User: The target is the Fe-S cluster biogenesis protein NfuA from Synergistales, specifically its 4Fe-4S-binding domain.

Target sequence: MNVMDSVNQLVESRIRPALQSHGGDIAVVSFDEDTGVLSASLQGACGTCPFAQETLRMQVEAVLKEQIPQVLSVVRV

Starting nanobody, numbered sequentially: DVQLVESGGGLVQAGGSLRVSCAASGRIDSNYSMGWFRQAPGKEREFVAAILWGIGITYYADSVKGRFTISRDSAKNTVYLQMNSLKPEDTAVYYCAARDLRLGGRRYEEGAYDYWGQGTQVTVSS

Reply: All the structures and outcomes here come from computational prediction, not from measurement.

User: The first step mutates the binder with Ser30→Ile + Tyr59→Val + Arg106→Asn. Ser30 in CDR1 rests against target Thr55, Tyr59 in CDR2 grazes target Arg14 and Val63, and Arg106 in CDR3 leans on target Glu66. What happens?

Reply: Predicted affinity is far lower, so the starting design stays. The binder has no reliable placement on the target, and with all three loops altered, no single mutation can be blamed.

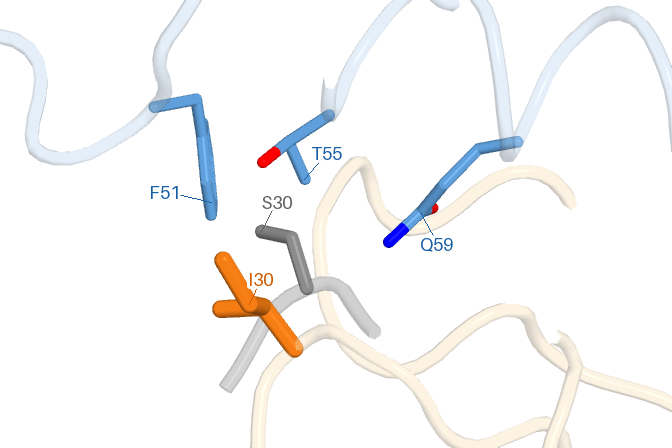
Ser30→Ile near target Phe51, Thr55 and Gln59, with the old side chain gray, the new one orange and the target's residues blue. In every panel, a dashed line is a polar contact in that particular model; the text goes by what most predictions agree on, which may be fewer bonds.

User: What about Ile55→Leu? This CDR2 isoleucine touches target Gln59 and hydrogen-bonds to it through the backbone.

Reply: It is predicted to be harmful and is dropped. The pose becomes uncertain, leaving no contacts to explain why moving a side-chain branch matters in this sequence.

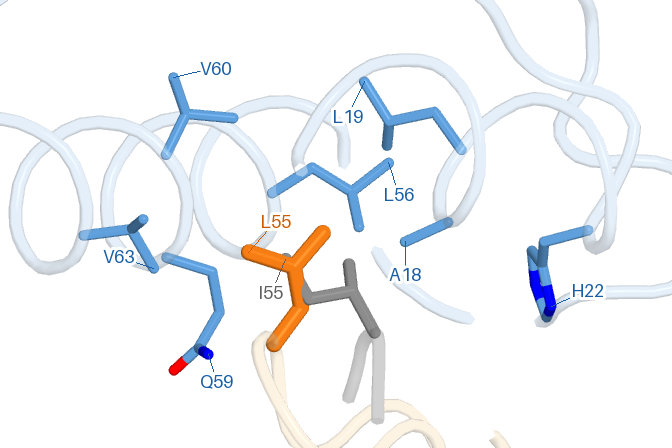
Ile55→Leu among target Ala18, Leu19, His22, Leu56 and Gln59.

User: And Arg102→Met, where the CDR3 arginine lies against target Met58?

Reply: The score is about level, so the starting design remains. Methionine keeps that contact, although binder Leu101 loses its own with Met58. A long, flexible chain seems sufficient here, without the charge.

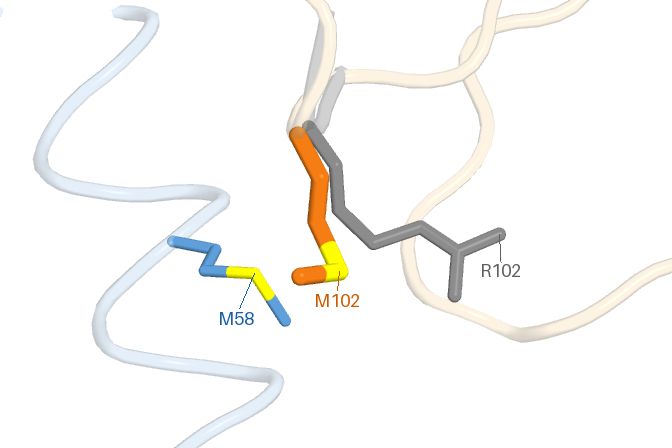
Arg102→Met beside target Met58.

User: Next is Ile57→Leu + Tyr108→Leu. Ile57 in CDR2 contacts target Arg14 and Ala18, while Tyr108 in CDR3 has no consistent contact with the target.

Reply: This pair is far inferior by the score and is discarded. No dependable pose emerges. Leucine may fit the target helix poorly, or Tyr108 may support the binder's own loop; this step cannot separate the two.

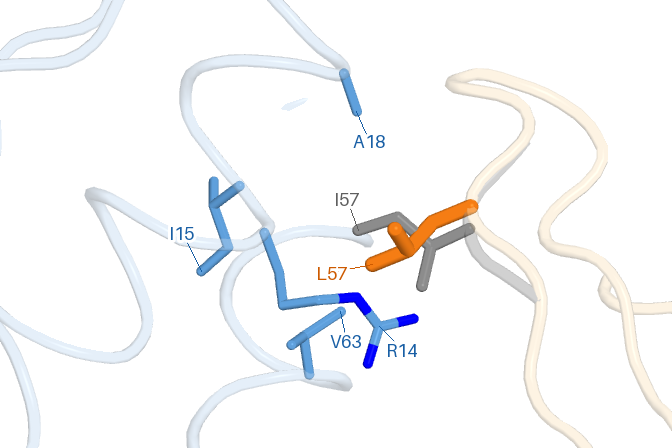
Ile57→Leu near target Arg14, Ile15, Ala18 and Val63.

User: How does Arg106→Phe fare, replacing the arginine that leans on target Glu66?

Reply: It is predicted to be very harmful and is not kept. The binder no longer settles into a clear position. A rigid, nonpolar ring is probably a poor substitute for a flexible, polar chain beside a glutamate.

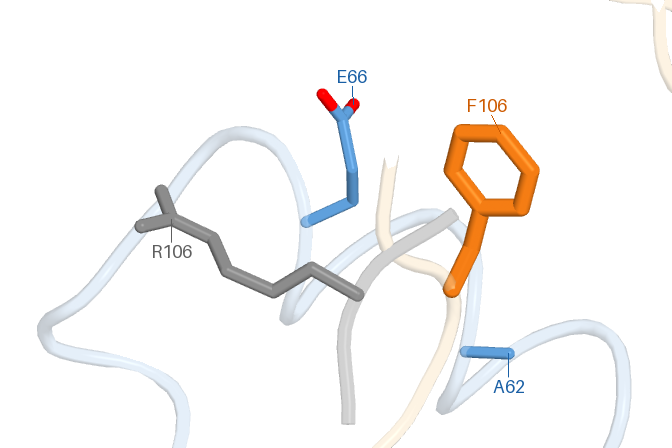
Arg106→Phe near target Ala62 and Glu66.

User: Consider Ser30→Asp + Leu52→Phe + Arg106→Gln. Ser30 and Arg106 touch target Thr55 and Glu66 respectively, and Leu52 in CDR2 only brushes target Gln59 and Val63.

Reply: Together they are predicted to be harmless, but bring no gain and are left behind. Asp30 stays against Thr55 and adds a backbone hydrogen bond to Gln59. Phe52 reaches target Ala62 and Val63, and Gln106 still meets Glu66. Position 106 can apparently do without a positive charge, at least in this combination.

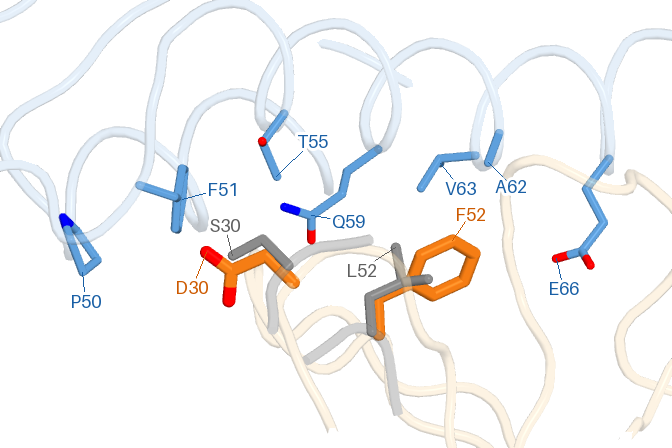
Ser30→Asp and Leu52→Phe with target Thr55, Gln59, Ala62 and Val63.

User: What of Ser30→Gln + Arg106→Asn, again at the contacts with target Thr55 and Glu66?

Reply: Predicted affinity is lower, and the pair is rejected. The placement is unreliable. Both variants carrying Asn106 have lost ground, so it may be too short for this site, but neither tests it alone.

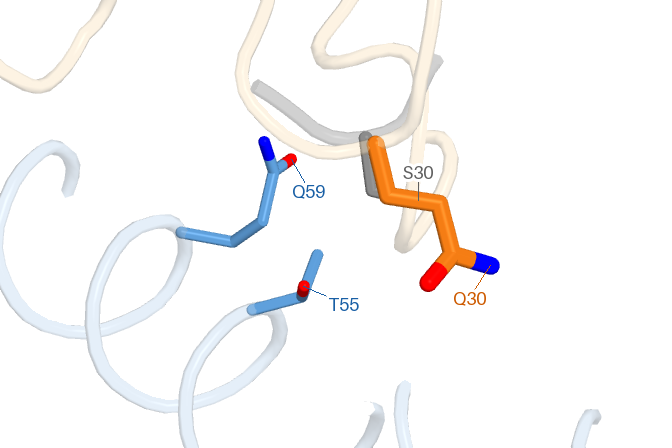
Ser30→Gln near target Thr55 and Gln59.

User: Suppose the only mutation is Ser30→Asn, at the serine touching target Thr55.

Reply: Predicted affinity hardly moves, so serine stays. Asn30 keeps the Thr55 contact and makes a backbone hydrogen bond to target Gln59, as aspartate does. That extra bond seems to be worth little.

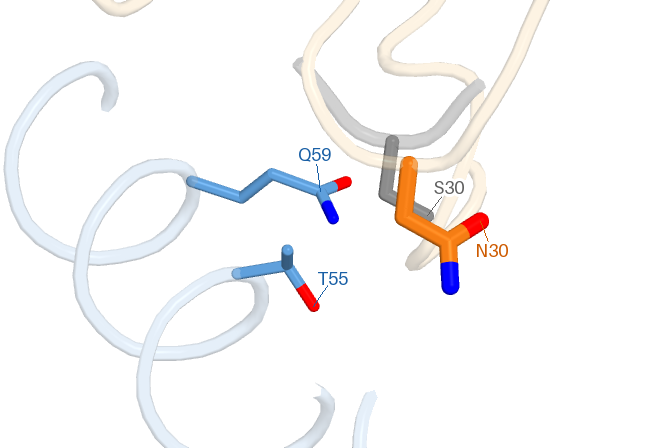
Ser30→Asn beside target Thr55 and Gln59.

User: Now take Ser30→Leu + Arg107→Tyr. Ser30 meets target Thr55, and Arg107 in CDR3 lies against target Glu66 and forms a salt bridge with it.

Reply: The variant is about equal by the score and is not adopted. Leu30 touches Thr55 and makes the backbone bond to target Gln59. Tyr107 stays against Glu66 without the salt bridge. Binder Asn31 gains a hydrogen bond to Thr55, binder Gly54 gains a backbone bond to target His22, and binder Leu101 leaves target Met58. The gains and losses may cancel.

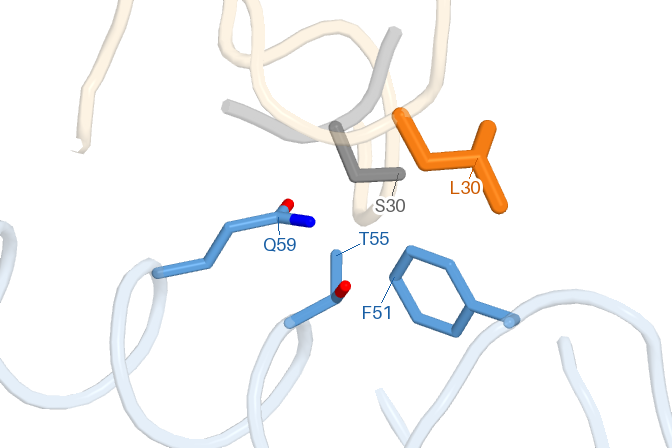
Ser30→Leu near target Phe51, Thr55 and Gln59.

User: Then comes Ile55→Leu + Arg106→Lys + Arg107→His. Ile55 has its contact and backbone bond with target Gln59, and both arginines touch target Glu66, Arg107 with a salt bridge.

Reply: The combination is predicted to be helpful and becomes the best design so far. Leu55 keeps both Gln59 interactions and also reaches target Ala18 and Leu19, a nonpolar patch that suits leucine. Lys106 stays against Glu66, while His107 trades the salt bridge for side-chain and backbone hydrogen bonds. Binder Gly54 gains a backbone bond to target His22. Since Ile55→Leu alone is predicted to be harmful, leucine's fit probably depends on the accompanying CDR3 mutations.

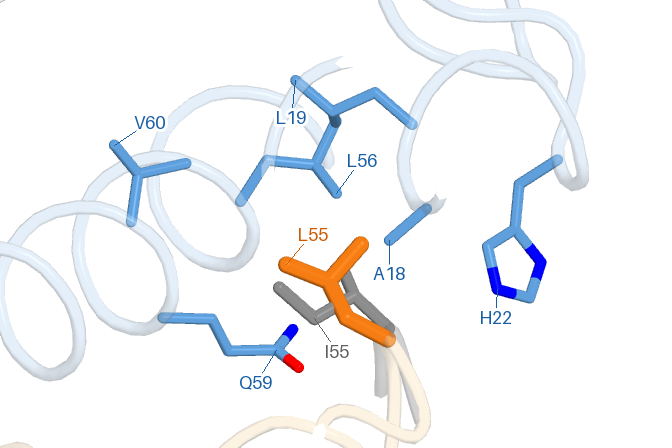
Ile55→Leu among target Ala18, Leu19, His22, Leu56 and Gln59.

User: From there, what about Leu55→Ile + Lys106→Arg + Asp114→Ala? Leu55 touches target Ala18, Leu19 and Gln59, Lys106 touches target Glu66, and Asp114 in CDR3 makes no lasting target contact.

Reply: This is inferior by the score, so the best design so far stands. Ile55 retains only its Gln59 interactions, Arg106 still meets Glu66, and Ala114 has no steady partner on the target. Losing Ala18 and Leu19 is a plausible cause, though the other mutations may contribute.

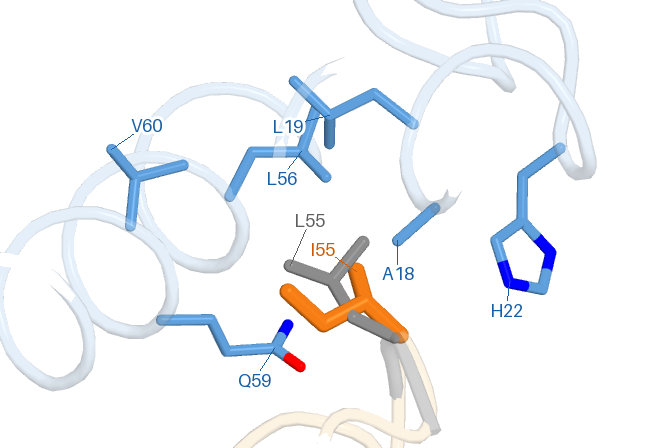
Leu55→Ile near target Ala18, Leu19 and Gln59.

User: The next step is Thr58→Val + Leu101→Val. Thr58 in CDR2 has a backbone hydrogen bond to target Arg14, and Leu101 in CDR3 now only skims target Gln59 and Ala62.

Reply: Predicted affinity is higher, and both are carried forward. Val58 preserves the backbone bond, which needs no hydroxyl, and Val101 sits against Ala62. Binder Leu55 adds a contact with target Leu56 and a backbone bond to target His22. Binder Tyr59 settles against Arg14, while binder Ile57 loses touch with target Val63. The loops may seat more snugly, but neither valine can take sole credit.

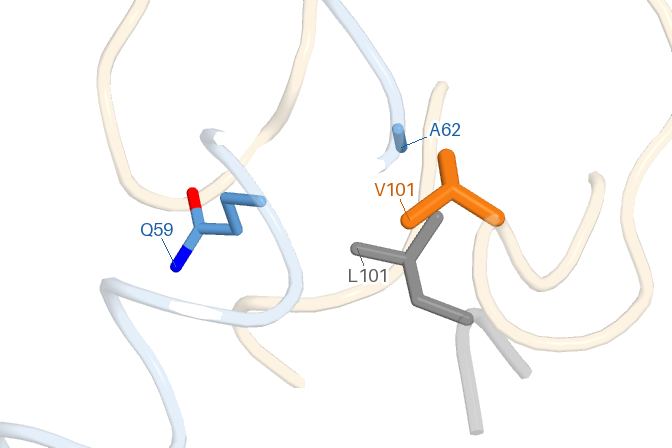
Leu101→Val beside target Gln59 and Ala62.

User: What does Tyr59→Trp do, with that tyrosine now against target Arg14?

Reply: It is far superior by the score and joins the best design so far. Trp59 lies against target Val63 instead, and binder Ile57 gains a contact with target Ile15. The larger ring probably covers nonpolar surface more fully and helps Ile57 nestle in. As the only mutation, it accounts for the gain.

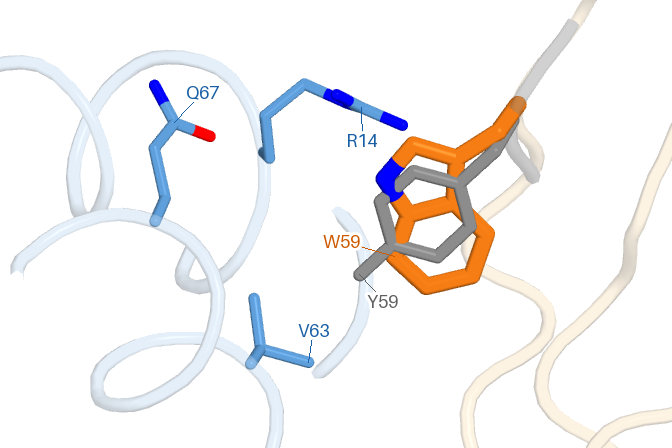
Tyr59→Trp with target Arg14, Val63 and Gln67.

User: How about Gly54→Tyr + Ile57→Met? Gly54 in CDR2 has a backbone bond to target His22, and Ile57 contacts target Arg14, Ile15 and Ala18.

Reply: Predicted affinity is much lower, and neither is kept. Tyr54 retains the His22 bond, adds a backbone bond to target Gln59 and touches target Thr55 and Leu56. Binder Ser30 also gains a backbone bond to Gln59. However, Met57 keeps Arg14 but exchanges Ile15 and Ala18 for target Val63, and binder Leu55 loses Leu56. The new contacts apparently cannot make up for disturbed hydrophobic packing, and replacing glycine may also strain the loop.

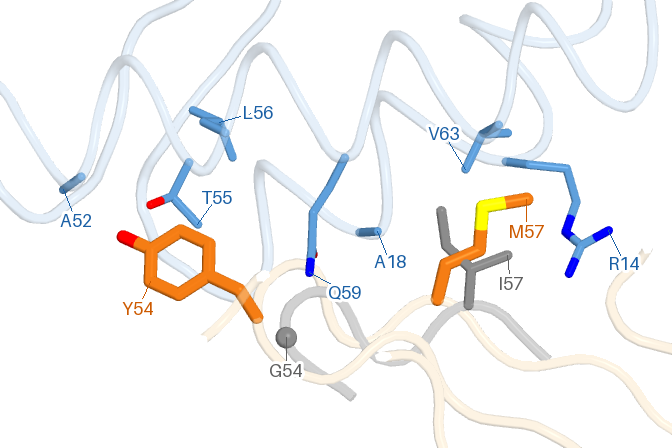
Gly54→Tyr and Ile57→Met with target Arg14, Ala18, Thr55, Leu56, Gln59 and Val63.

User: And Leu55→Arg + Ile57→Arg? Leu55 touches target Ala18, Leu19, Leu56 and Gln59, with backbone bonds to target His22 and Gln59. Ile57 touches target Arg14, Ile15 and Ala18.

Reply: These are predicted to be severely harmful and are discarded. No trustworthy pose remains. Burying two charges in a largely nonpolar site, next to the target's positive Arg14, is likely to be costly.

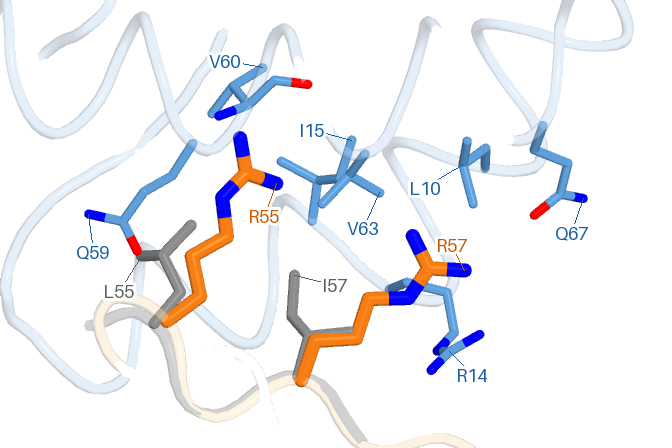
Leu55→Arg and Ile57→Arg, overlaid on the earlier design's pose, near target Arg14, Ile15, Gln59, Val60 and Val63.

User: What about Ser30→Ile + Ile57→Arg? Ser30 now just grazes target Thr55 and Gln59, while Ile57 holds its contacts with target Arg14, Ile15 and Ala18.

Reply: The result is far inferior by the score, so nothing changes. The binder's position is again uncertain. Arg57 is the natural suspect, for the same chemical reason, but Ile30 also appears only in variants that fare badly.

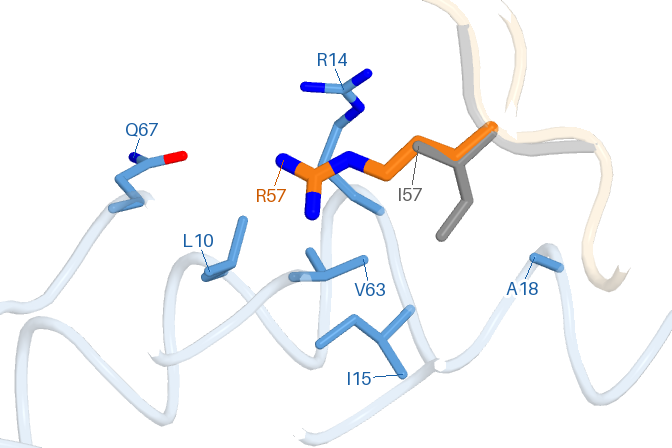
Ile57→Arg, overlaid on the earlier design's pose, near target Arg14, Ile15, Ala18 and Val63.

User: Which design is best overall?

Reply: The one carrying Ile55→Leu + Thr58→Val + Tyr59→Trp + Leu101→Val + Arg106→Lys + Arg107→His. Its predicted affinity is far higher than the starting design's, and its interface is modelled with confidence.

Final sequence: DVQLVESGGGLVQAGGSLRVSCAASGRIDSNYSMGWFRQAPGKEREFVAAILWGLGIVWYADSVKGRFTISRDSAKNTVYLQMNSLKPEDTAVYYCAARDVRLGGKHYEEGAYDYWGQGTQVTVSS

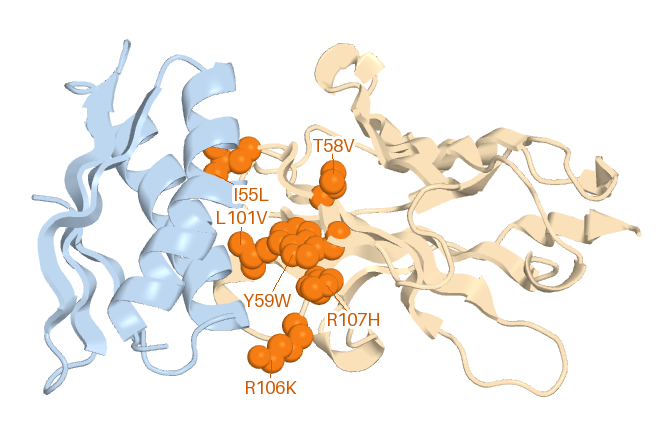
The whole final complex, with the target pale blue, the binder pale orange and the side chains that differ from the start as orange spheres.

User: So what does this target want from a binder?

Reply: The predictions favor a hydrophobic CDR2 against the target's helices. That means leucine at 55 for target Ala18, Leu19 and Leu56, given a compatible CDR3; isoleucine at 57 for target Arg14, Ile15 and Ala18; and tryptophan at 59 for target Val63, the clearest single gain. Backbone hydrogen bonds from binder Gly54, Leu55 and Val58 tie the loop to target His22, Gln59 and Arg14.

In CDR3, they favor a compact valine at 101 against target Ala62, a long chain at 102 against target Met58, and polar partners for target Glu66: Arg99 makes a salt bridge, while Lys106 and His107 supply hydrogen bonds. Binder position 30 accepts several side chains without evident gain.

They disfavor phenylalanine at 106 and, less certainly because other mutations come along, asparagine at 106, isoleucine at 30, a bulky ring at 54, arginine at 55 and replacing Ile57 with leucine, methionine or arginine.